Let's begin with a phenylalanine. It sat near the end of the last helix of our target, a four helix bundle protein, and the starting nanobody surrounded it with aromatic and aliphatic side chains.

Here is the target: MRDYKKLEVWKKAHELNMFIKKNIAIQFPKEERFELTSQLTRASLSIPLNIVEGCGRFTDKDFAHFLDNALGSANEIDYCCLCALELKYISEDDYEKVNQSINEVRAMLISFLKFLRSGGTKP

And here is the starting nanobody: QLQLVESGGGLVQAGGSLRLSCTASGSTDAMGWFRQGPGKEREFVAYISGSGGSTYYADSVKGRFTISRDNAKNTLYLQMNSLKSEDTAVYYCAAIPLSNPDELVWGKGTRVTVSS

Modelled complex:
């Protein structure tokens, strides 16, 4: 069983999840509680949870599947935050902070996936 | 074009140790090791992040192998301890170039043979 707490990508995903919940989602109006806010907070939790679940899998192929799901959730967060910016729920400064963190997590996921998916083929 | 050159392979008795090296011709993001045993598909062995802060191992080598890197020397290492006959393979270095992060670049491989 893999220890997810030793993965740098998990640490960054956890930090992103906490930042969004503590600093971003709280800025959304009550009307969004079951709409944009719900989508954003669910996607934000989904990244570290998929990494954790993937760490419990037996094969690198299964692990890669969960990391791919995490990548999809990162893209969802990106869109939710763009919407929040354009609806004026968050500042440009807050959007830039989240965007930088999302991009860092996405890059780590993509990098890791390349290695996990390169087994089973000749060079 | 990034080039990777492995070294350190050889013949070793079971229970022994070897240290593999891989020197990159330029700066890299993540790096890792793969291996291909006789009649088998290439398999993942170990991964290390660009910073060196995060590592990940295949279950078959966990606790026995240690991946590390020295970014000042553009060099990746694999310390292999408690070697088993199942570890016999050609070991390949792989890296993501900073100059072209869309690709995974491979070395030519170094042969490790573990005898009983």
């Amino acid at each position: 069983m893999r220890d997810y707490k030793k993965l740098e990508v998990w640490k960054k995903a956890h930090e992103l999840n906490m930042f969004i919940k503590k600093n971003i989602a709280i800025q959304f109006p009550k009307e969004e509680r079951f709409e944009l806010t719900s989508q954003l907070t669910r996607a934000s939790l989904s990244i570290p949870l998929n990494i954790v679940e993937g760490c419990g899998r037996f094969t690198d192929k299964d692990f890669a599947h969960f990391l791919d799901n995490a990548l999809g959730s990162a893209n969802e967060i990106d869109y939710c935050c763009l919407c929040a910016l354009e609806l004026k729920y968050i500042s440009e400064d807050d959007y830039e902070k989240v965007n930088q963190s999302i991009n860092e997590v996405r890059a780590m996921l993509i990098s890791f996936l390349k290695f996990l998916r390169s087994g089973g083929t000749k060079p | 074009q990034l080039q990777l050159v492995e070294s350190g392979g050889g013949l070793v008795q079971a229970g022994g140790s070897l240290r593999l090296s891989c020197t990159a011709s330029g700066s890299t993001d993540a790096m890792g090791w793969f291996r291909q045993g006789p009649g088998k598909e290439r398999e993942f062995v170990a991964y290390i992040s660009g910073s060196g802060g995060s590592t990940y191992y295949a279950d078959s080598v966990k606790g026995r192998f240690t991946i590390s890197r020295d970014n000042a020397k553009n060099t990746l290492y694999l310390q292999m301890n408690s070697l088993k006959s199942e570890d016999t393979a050609v070991y390949y270095c792989a890296a993501i170039p900073l100059s072209n992060p869309d690709e995974l670049v491979w070395g030519k491989g170094t042969r490790v043979t573990v005898s009983s």

Every structure and outcome here was computed by a prediction model, and none was measured. Numbering runs sequentially along each chain and follows no antibody scheme.

That phenylalanine was the target's F115, and the binder's A30, F34, Y47, I96 and L104 all leaned on it. Nearby, the binder's second loop, CDR2, met a mixed patch of target residues: the charged R2, E8 and D60, and the hydrophobic L7, F63 and F112. Each variant made swaps in the working design, meaning the best binder up to that point.

## Variant 1: position 96

The first swap was I96->N, in CDR3, where isoleucine had rested against the target's S111, K114 and F115. Predicted binding was greatly reduced, and the starting design was kept. The variant could not be placed reliably on the target. Losing hydrophobic contact beside F115 may have been more than this particular interface could absorb.

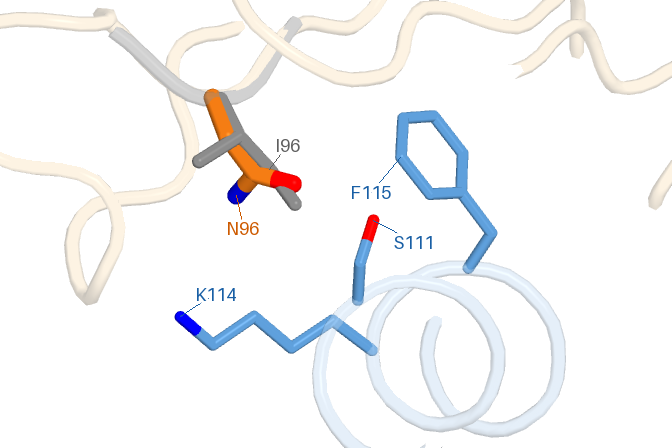
I96->N is overlaid on the earlier pose, with the old side chain gray, the new one orange, and the target's S111, K114 and F115 blue. Throughout, dashed lines are the polar contacts of just the one model drawn; the text follows the consensus of the predictions, so the two can differ.

## Variant 2: positions 54, 56 and 96

Now take that same I96->N together with S54->N and Y56->W. S54 had hydrogen bonded to the backbone of the target's E8. Y56 had hydrogen bonded to the target's R2 and D60 and lain against L7, F63, F112 and L116.

Predicted binding improved, and this became the working design. N54 kept the E8 bond, while W56 bonded to D60 and covered R2, F63 and F112. In CDR3, N96 bonded to the target's S111, and P101 exchanged a backbone bond to K114 for contact with A107, I110 and S111. The two CDR2 swaps apparently made N96 workable, perhaps because the broad indole anchored the binder, though neither was tested separately.

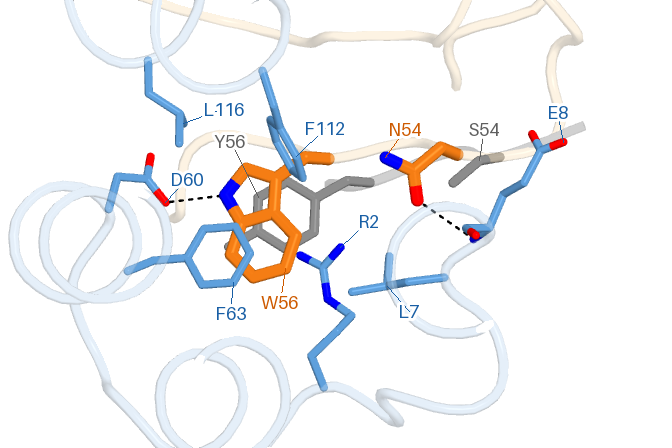
Y56->W and S54->N are shown with target residues including R2, E8, D60, F63 and F112.

## Variant 3: positions 30 and 101

Next came A30->P, against the target's F115, and P101->D, where proline had lain along the target's A107, I110 and S111. The pair was predicted to diminish binding sharply. P30 still met F115, but D101 only grazed K114, and the binder's D102 left I110. New bonds from the binder's N96 and N100 to K114 probably could not repay that lost packing.

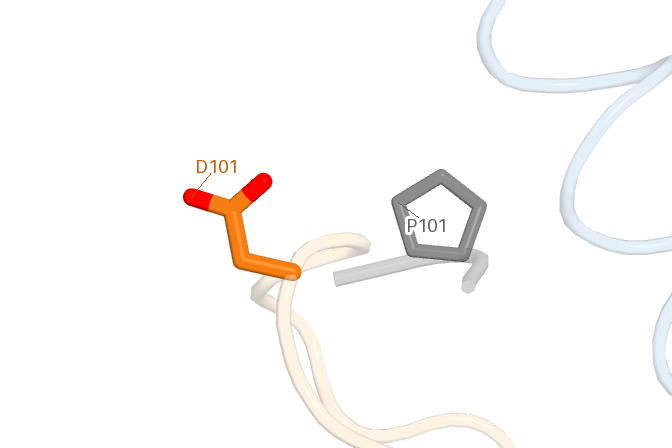
P101->D is shown with the old binder overlaid on the new pose.

## Variant 4: positions 31 and 56

M31->W enlarged a residue that had only brushed the target's F115, and W56->Y restored tyrosine at the target's R2, D60, F63 and F112. Predicted binding was far weaker, and no dependable complex emerged. A tryptophan at 31 might have crowded the nanobody's own fold, though losing the indole at 56 could also have mattered.

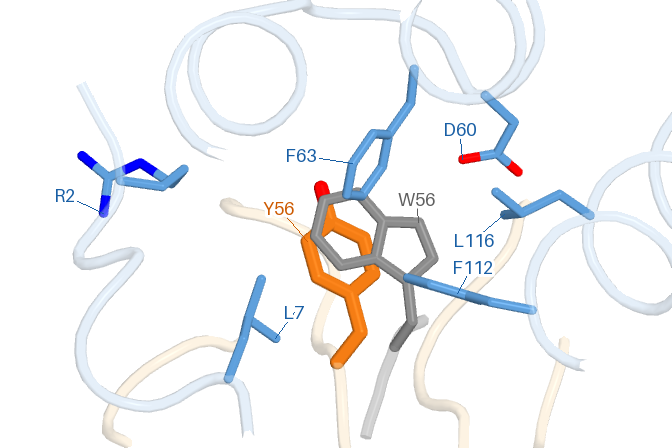
W56->Y appears among the target's R2, L7, D60, F63, F112 and L116.

## Variant 5: positions 47 and 54

Y47->M replaced a ring lying on the target's F112 and F115, while N54->Y replaced the amide bonded to the target's E8 backbone. Predicted binding fell steeply, leaving the binder's placement uncertain. Removing aromatic packing in one spot and adding bulk in another were both plausible causes.

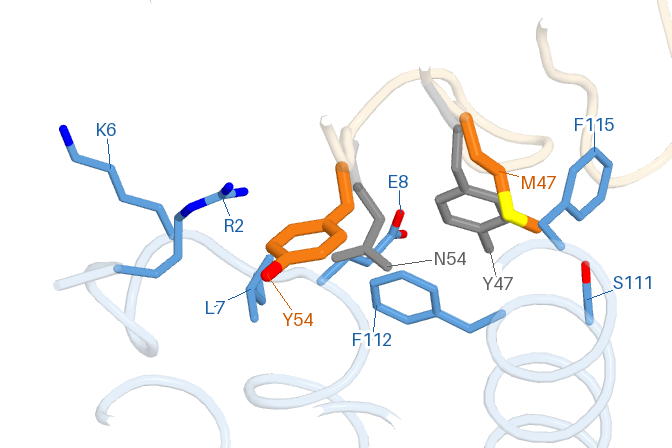
N54->Y and Y47->M are overlaid on the earlier pose, near target residues including L7, E8, F112 and F115.

## Variant 6: position 99

What about a residue with no lasting target contact? S99->Y changed one in CDR3, and predicted binding was much reduced. The tyrosine found no steady partner either, but the binder's P101 came off the target's A107, I110 and S111. The larger side chain likely reshaped the loop, acting on the interface through a neighbor.

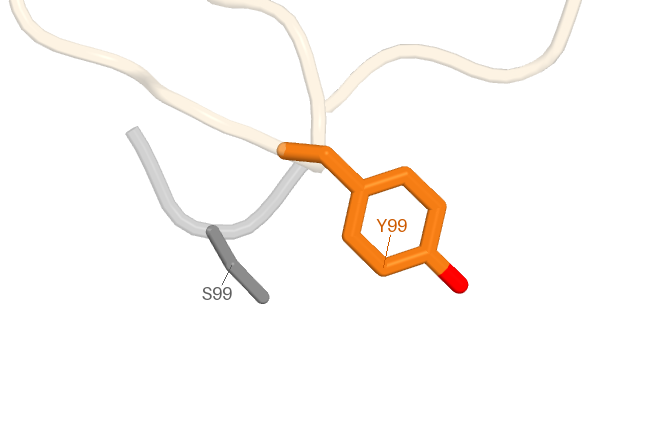
S99->Y is shown with the old binder superimposed on the new pose.

## Variant 7: positions 29 and 47

D29->G removed a CDR1 charge that had no regular target partner, and Y47->F took the hydroxyl off the ring against the target's F112 and F115. Together they were predicted to boost binding, and both were carried forward.

F47 kept those contacts, G29 made no steady ones, and the binder's N54 now also reached the target's V9 and bonded to its backbone. A plain phenyl ring may have suited the hydrophobic surroundings, but the glycine could have contributed too.

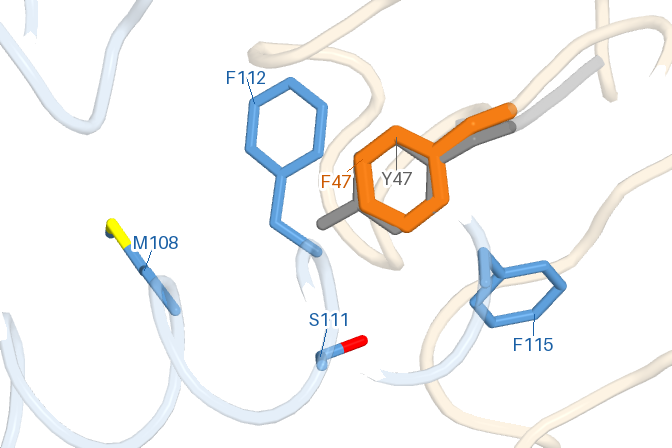
Y47->F is drawn with the target's M108, S111, F112 and F115.

## Variant 8: positions 47, 51 and 53

Three swaps came together: F47->H, S51->Y and G53->K. F47 had touched the target's F112 and F115, while S51 and the backbone of G53 had hydrogen bonded to the target's E8. Predicted binding was far weaker, with no trustworthy arrangement to inspect. A more polar ring at 47 or crowding of the small CDR2 turn could each have been responsible.

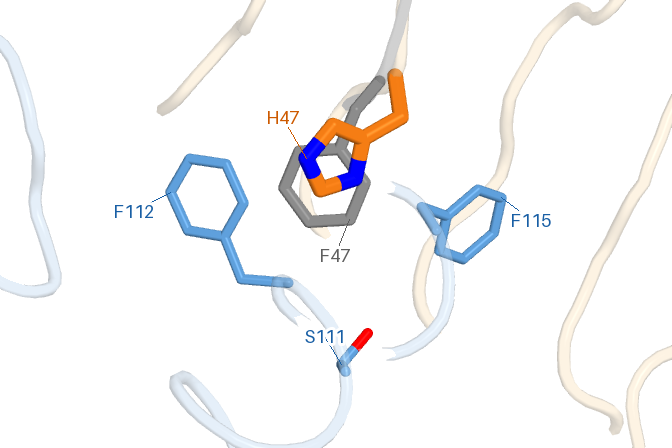
F47->H is overlaid on the earlier pose beside the target's S111, F112 and F115.

## Variant 9: positions 54 and 103

N54->M replaced the amide that had bonded to the backbone of the target's E8 and V9, and E103->D shortened a residue that had skimmed the target's K114. Predicted binding was reduced. M54 spread over the target's L7, E8, V9 and F112 without those bonds, the binder's G53 lost its bond to E8, and D103 had no steady contact. Extra hydrophobic contact seemed a poor trade for backbone hydrogen bonds, although D103 may have shared the cost.

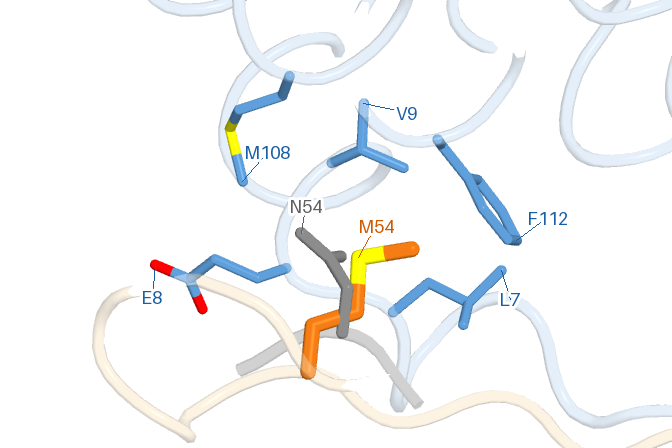
N54->M is shown with the target's L7, E8, V9, M108 and F112.

## Variant 10: position 55

T55->I changed a CDR2 residue that had made only glancing contact with the target's L7. Predicted binding was stronger, and I55 joined the working design. It too scarcely reached L7, and the contact gained lay elsewhere, between the binder's E41 and the target's T121. The contacts did not really explain this result.

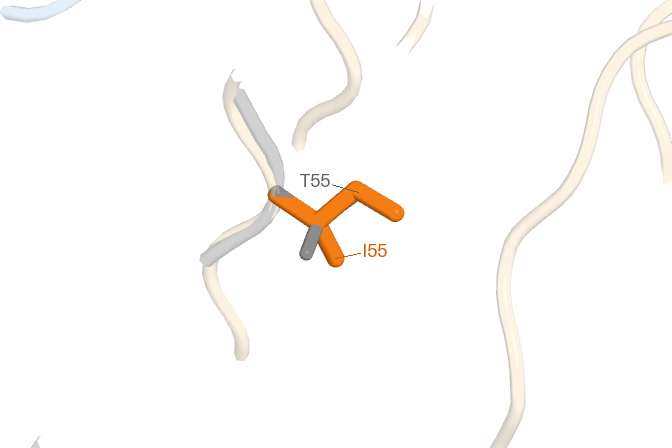
T55->I is shown with no target residue near enough to draw.

## Variant 11: positions 54 and 56

N54->S and W56->Y brought back two starting residues. N54 had held the backbone of the target's E8 and V9, and W56 had bonded to the target's D60 while covering R2, C55, F63 and F112.

Predicted binding dropped sharply. Y56 bonded to both R2 and D60 and reached L116, but missed C55. S54 let go of V9, and backbone bonds from the binder's G53 to E8 and Y57 to R2 disappeared. Asparagine and tryptophan together probably seated the whole loop better.

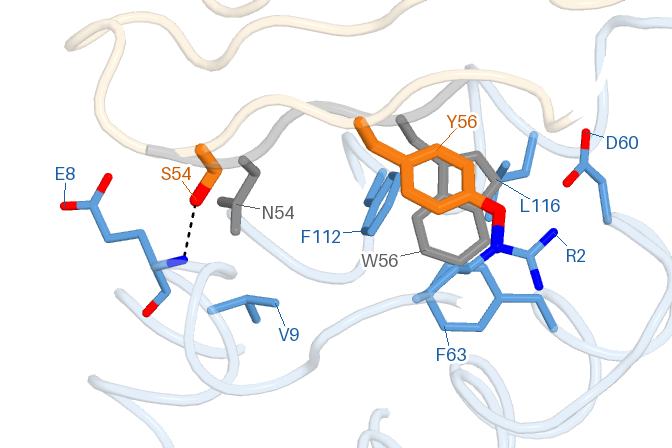
W56->Y and N54->S appear with target residues including R2, E8, V9, D60 and F63.

## Variant 12: position 47

F47->E put a carboxylate where the ring had met the target's S111, F112 and F115. This was predicted to diminish binding greatly, and the binder found no convincing position. Here was a swap at 47 on its own, and the likely penalty was losing the ring's packing while placing a charge against two phenylalanines.

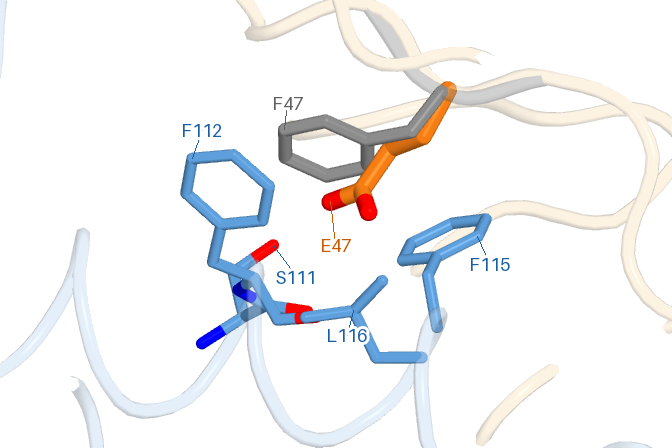
F47->E is overlaid on the earlier pose with the target's S111, F112, F115 and L116.

## Variant 13: position 53

G53->A added a methyl group where the binder's backbone had bonded to that of the target's E8. Predicted binding was much weaker. A53 touched E8 without that bond, and the neighboring N54 lost its hold on the target's V9. Glycine allows backbone angles that other residues resist, and this turn probably depended on them.

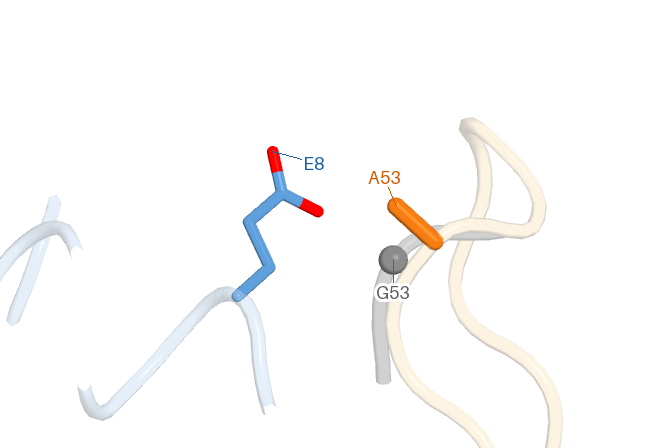
G53->A is shown next to the target's E8.

## Variant 14: positions 56 and 101

W56->Y, in the target's pocket around C55, D60 and F63, was paired with P101->L, on the target's A107, I110 and S111. A large reduction in predicted binding followed. L101 reached only A107, Y56 lost C55, and the binder's Y57 and K62 released the target's R2. Leucine is hydrophobic too, so proline's rigidity may have mattered, but the two swaps could not be separated.

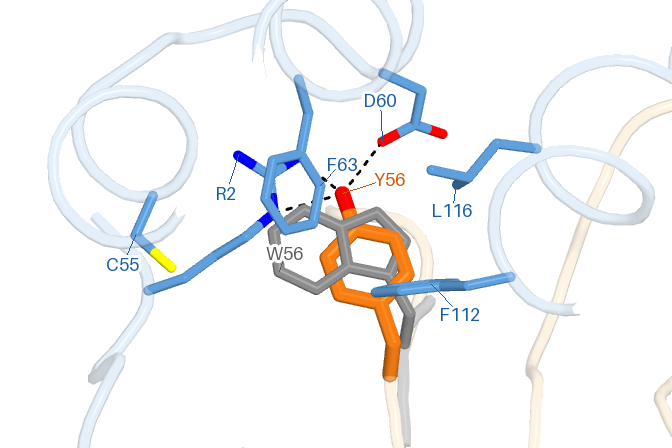
W56->Y is drawn with the target's R2, C55, D60, F63, F112 and L116.

## Variant 15: positions 56 and 104

W56->D and L104->E introduced two acids. W56 had bonded to the target's D60 amid aromatic neighbors, and L104 had rested on the target's K114 and F115. Predicted binding was severely reduced, and no reliable complex formed in the model. D56 may have repelled D60, and both swaps took away hydrophobic cover.

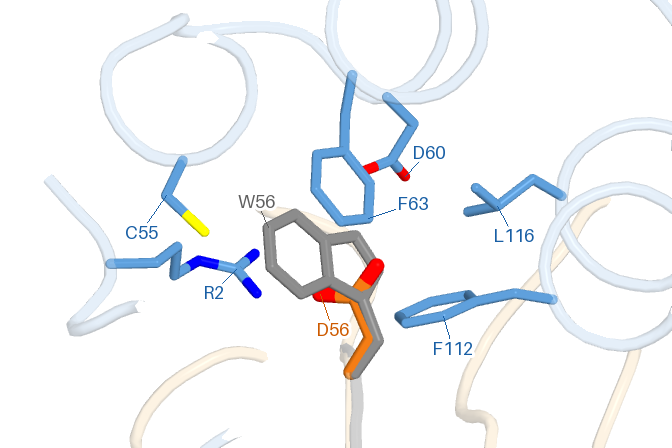
W56->D is overlaid on the earlier pose among target residues including R2, D60, F63 and F112.

## Variant 16: positions 54, 56 and 101

This variant combined N54->S at the target's E8 and V9, W56->Y in the target's D60 pocket, and P101->D at the target's A107, I110 and S111. Predicted binding was far weaker. Contact with V9 and C55 vanished, and D101 merely brushed K114. CDR3 made new hydrogen bonds to the target's A107 and K114, apparently too little to offset the losses in both loops.

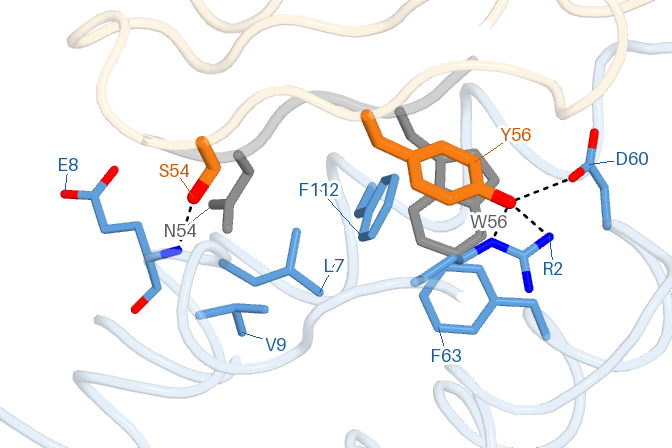
W56->Y and N54->S are seen near target residues including R2, L7, E8, V9 and D60.

## Variant 17: positions 47 and 53

F47->W enlarged the ring on the target's S111, F112 and F115, and G53->Y put a ring on the residue bonded to the target's E8 backbone. The pair was predicted to diminish binding heavily, and the docking became uncertain. Since even alanine had been costly at 53, tyrosine there might have been enough, leaving the effect of W47 open.

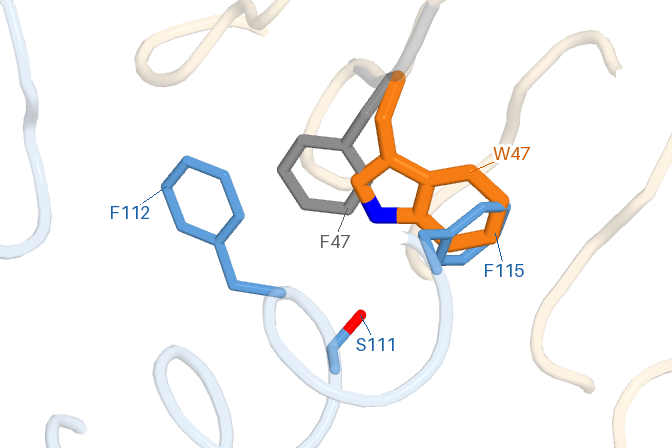
F47->W is overlaid on the earlier pose against the target's S111, F112 and F115.

## Variant 18: position 30

A30->V added a little bulk against the target's F115. Predicted binding was weaker. Valine still touched F115 and no other contact changed, so the contacts offered no explanation. Perhaps a branched side chain fitted the space less comfortably.

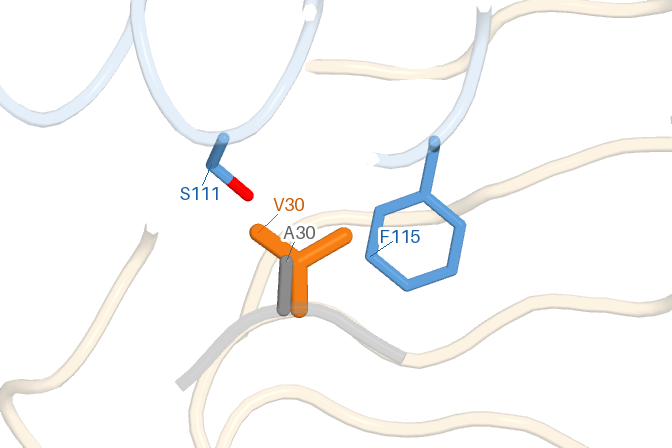
A30->V appears beside the target's S111 and F115.

## Variant 19: positions 47, 54 and 56

F47->Y, N54->S and W56->Y restored starting residues where the binder had met the target's S111, F112 and F115, its E8 and V9, and its D60 pocket, respectively. Predicted binding was greatly reduced. Y47 lost S111, S54 lost V9 and Y56 lost C55, although the binder's S49 gained a bond to E8. As in variant 11, the backbone bonds of the binder's G53 and Y57 went too, so the swaps at 54 and 56 could have sufficed.

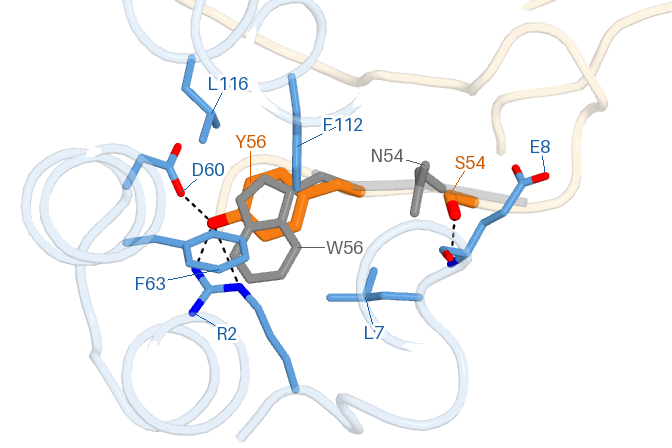
W56->Y and N54->S are drawn with target residues including R2, E8, D60, F112 and L116.

## What the predictions favored

The best design overall was variant 10, with far stronger predicted binding than the start and a confidently modelled interface. It carried D29->G, Y47->F, S54->N, T55->I, Y56->W and I96->N.

Here is its sequence: QLQLVESGGGLVQAGGSLRLSCTASGSTGAMGWFRQGPGKEREFVAFISGSGGNIWYADSVKGRFTISRDNAKNTLYLQMNSLKSEDTAVYYCAANPLSNPDELVWGKGTRVTVSS

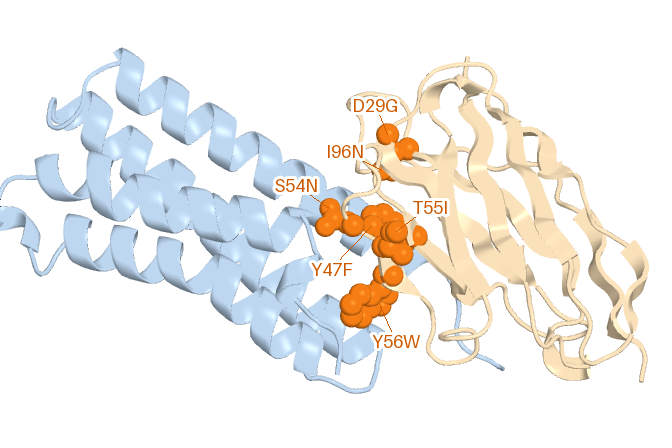
The whole final complex is shown with the target pale blue, the binder pale orange, and side chains that differ from the start as orange spheres.

So what did this target want? Around its F112 and F115, the predictions favored a hydrophobic cradle: phenylalanine at binder position 47 and a small alanine at 30, supported by F34, F44 and L104. In CDR2, they favored glycine at 53 and asparagine at 54 to hold the target's backbone at E8 and V9, with tryptophan at 56 to cover F63 and F112 while bonding to D60. Isoleucine at 55 helped for reasons that stayed unclear. In CDR3, they favored proline at 101 against the target's helix, and accepted asparagine at 96 only alongside the CDR2 swaps.

They argued against charge at 47, added bulk at 30, 53 or 99, and returning 54 and 56 to serine and tyrosine together. Acids at 56, 101 and 104 also looked unfavorable, though those came only in combinations. Above all, the predictions favored keeping the target's phenylalanines covered and preserving the loop shapes that brought hydrogen bonds to its backbone.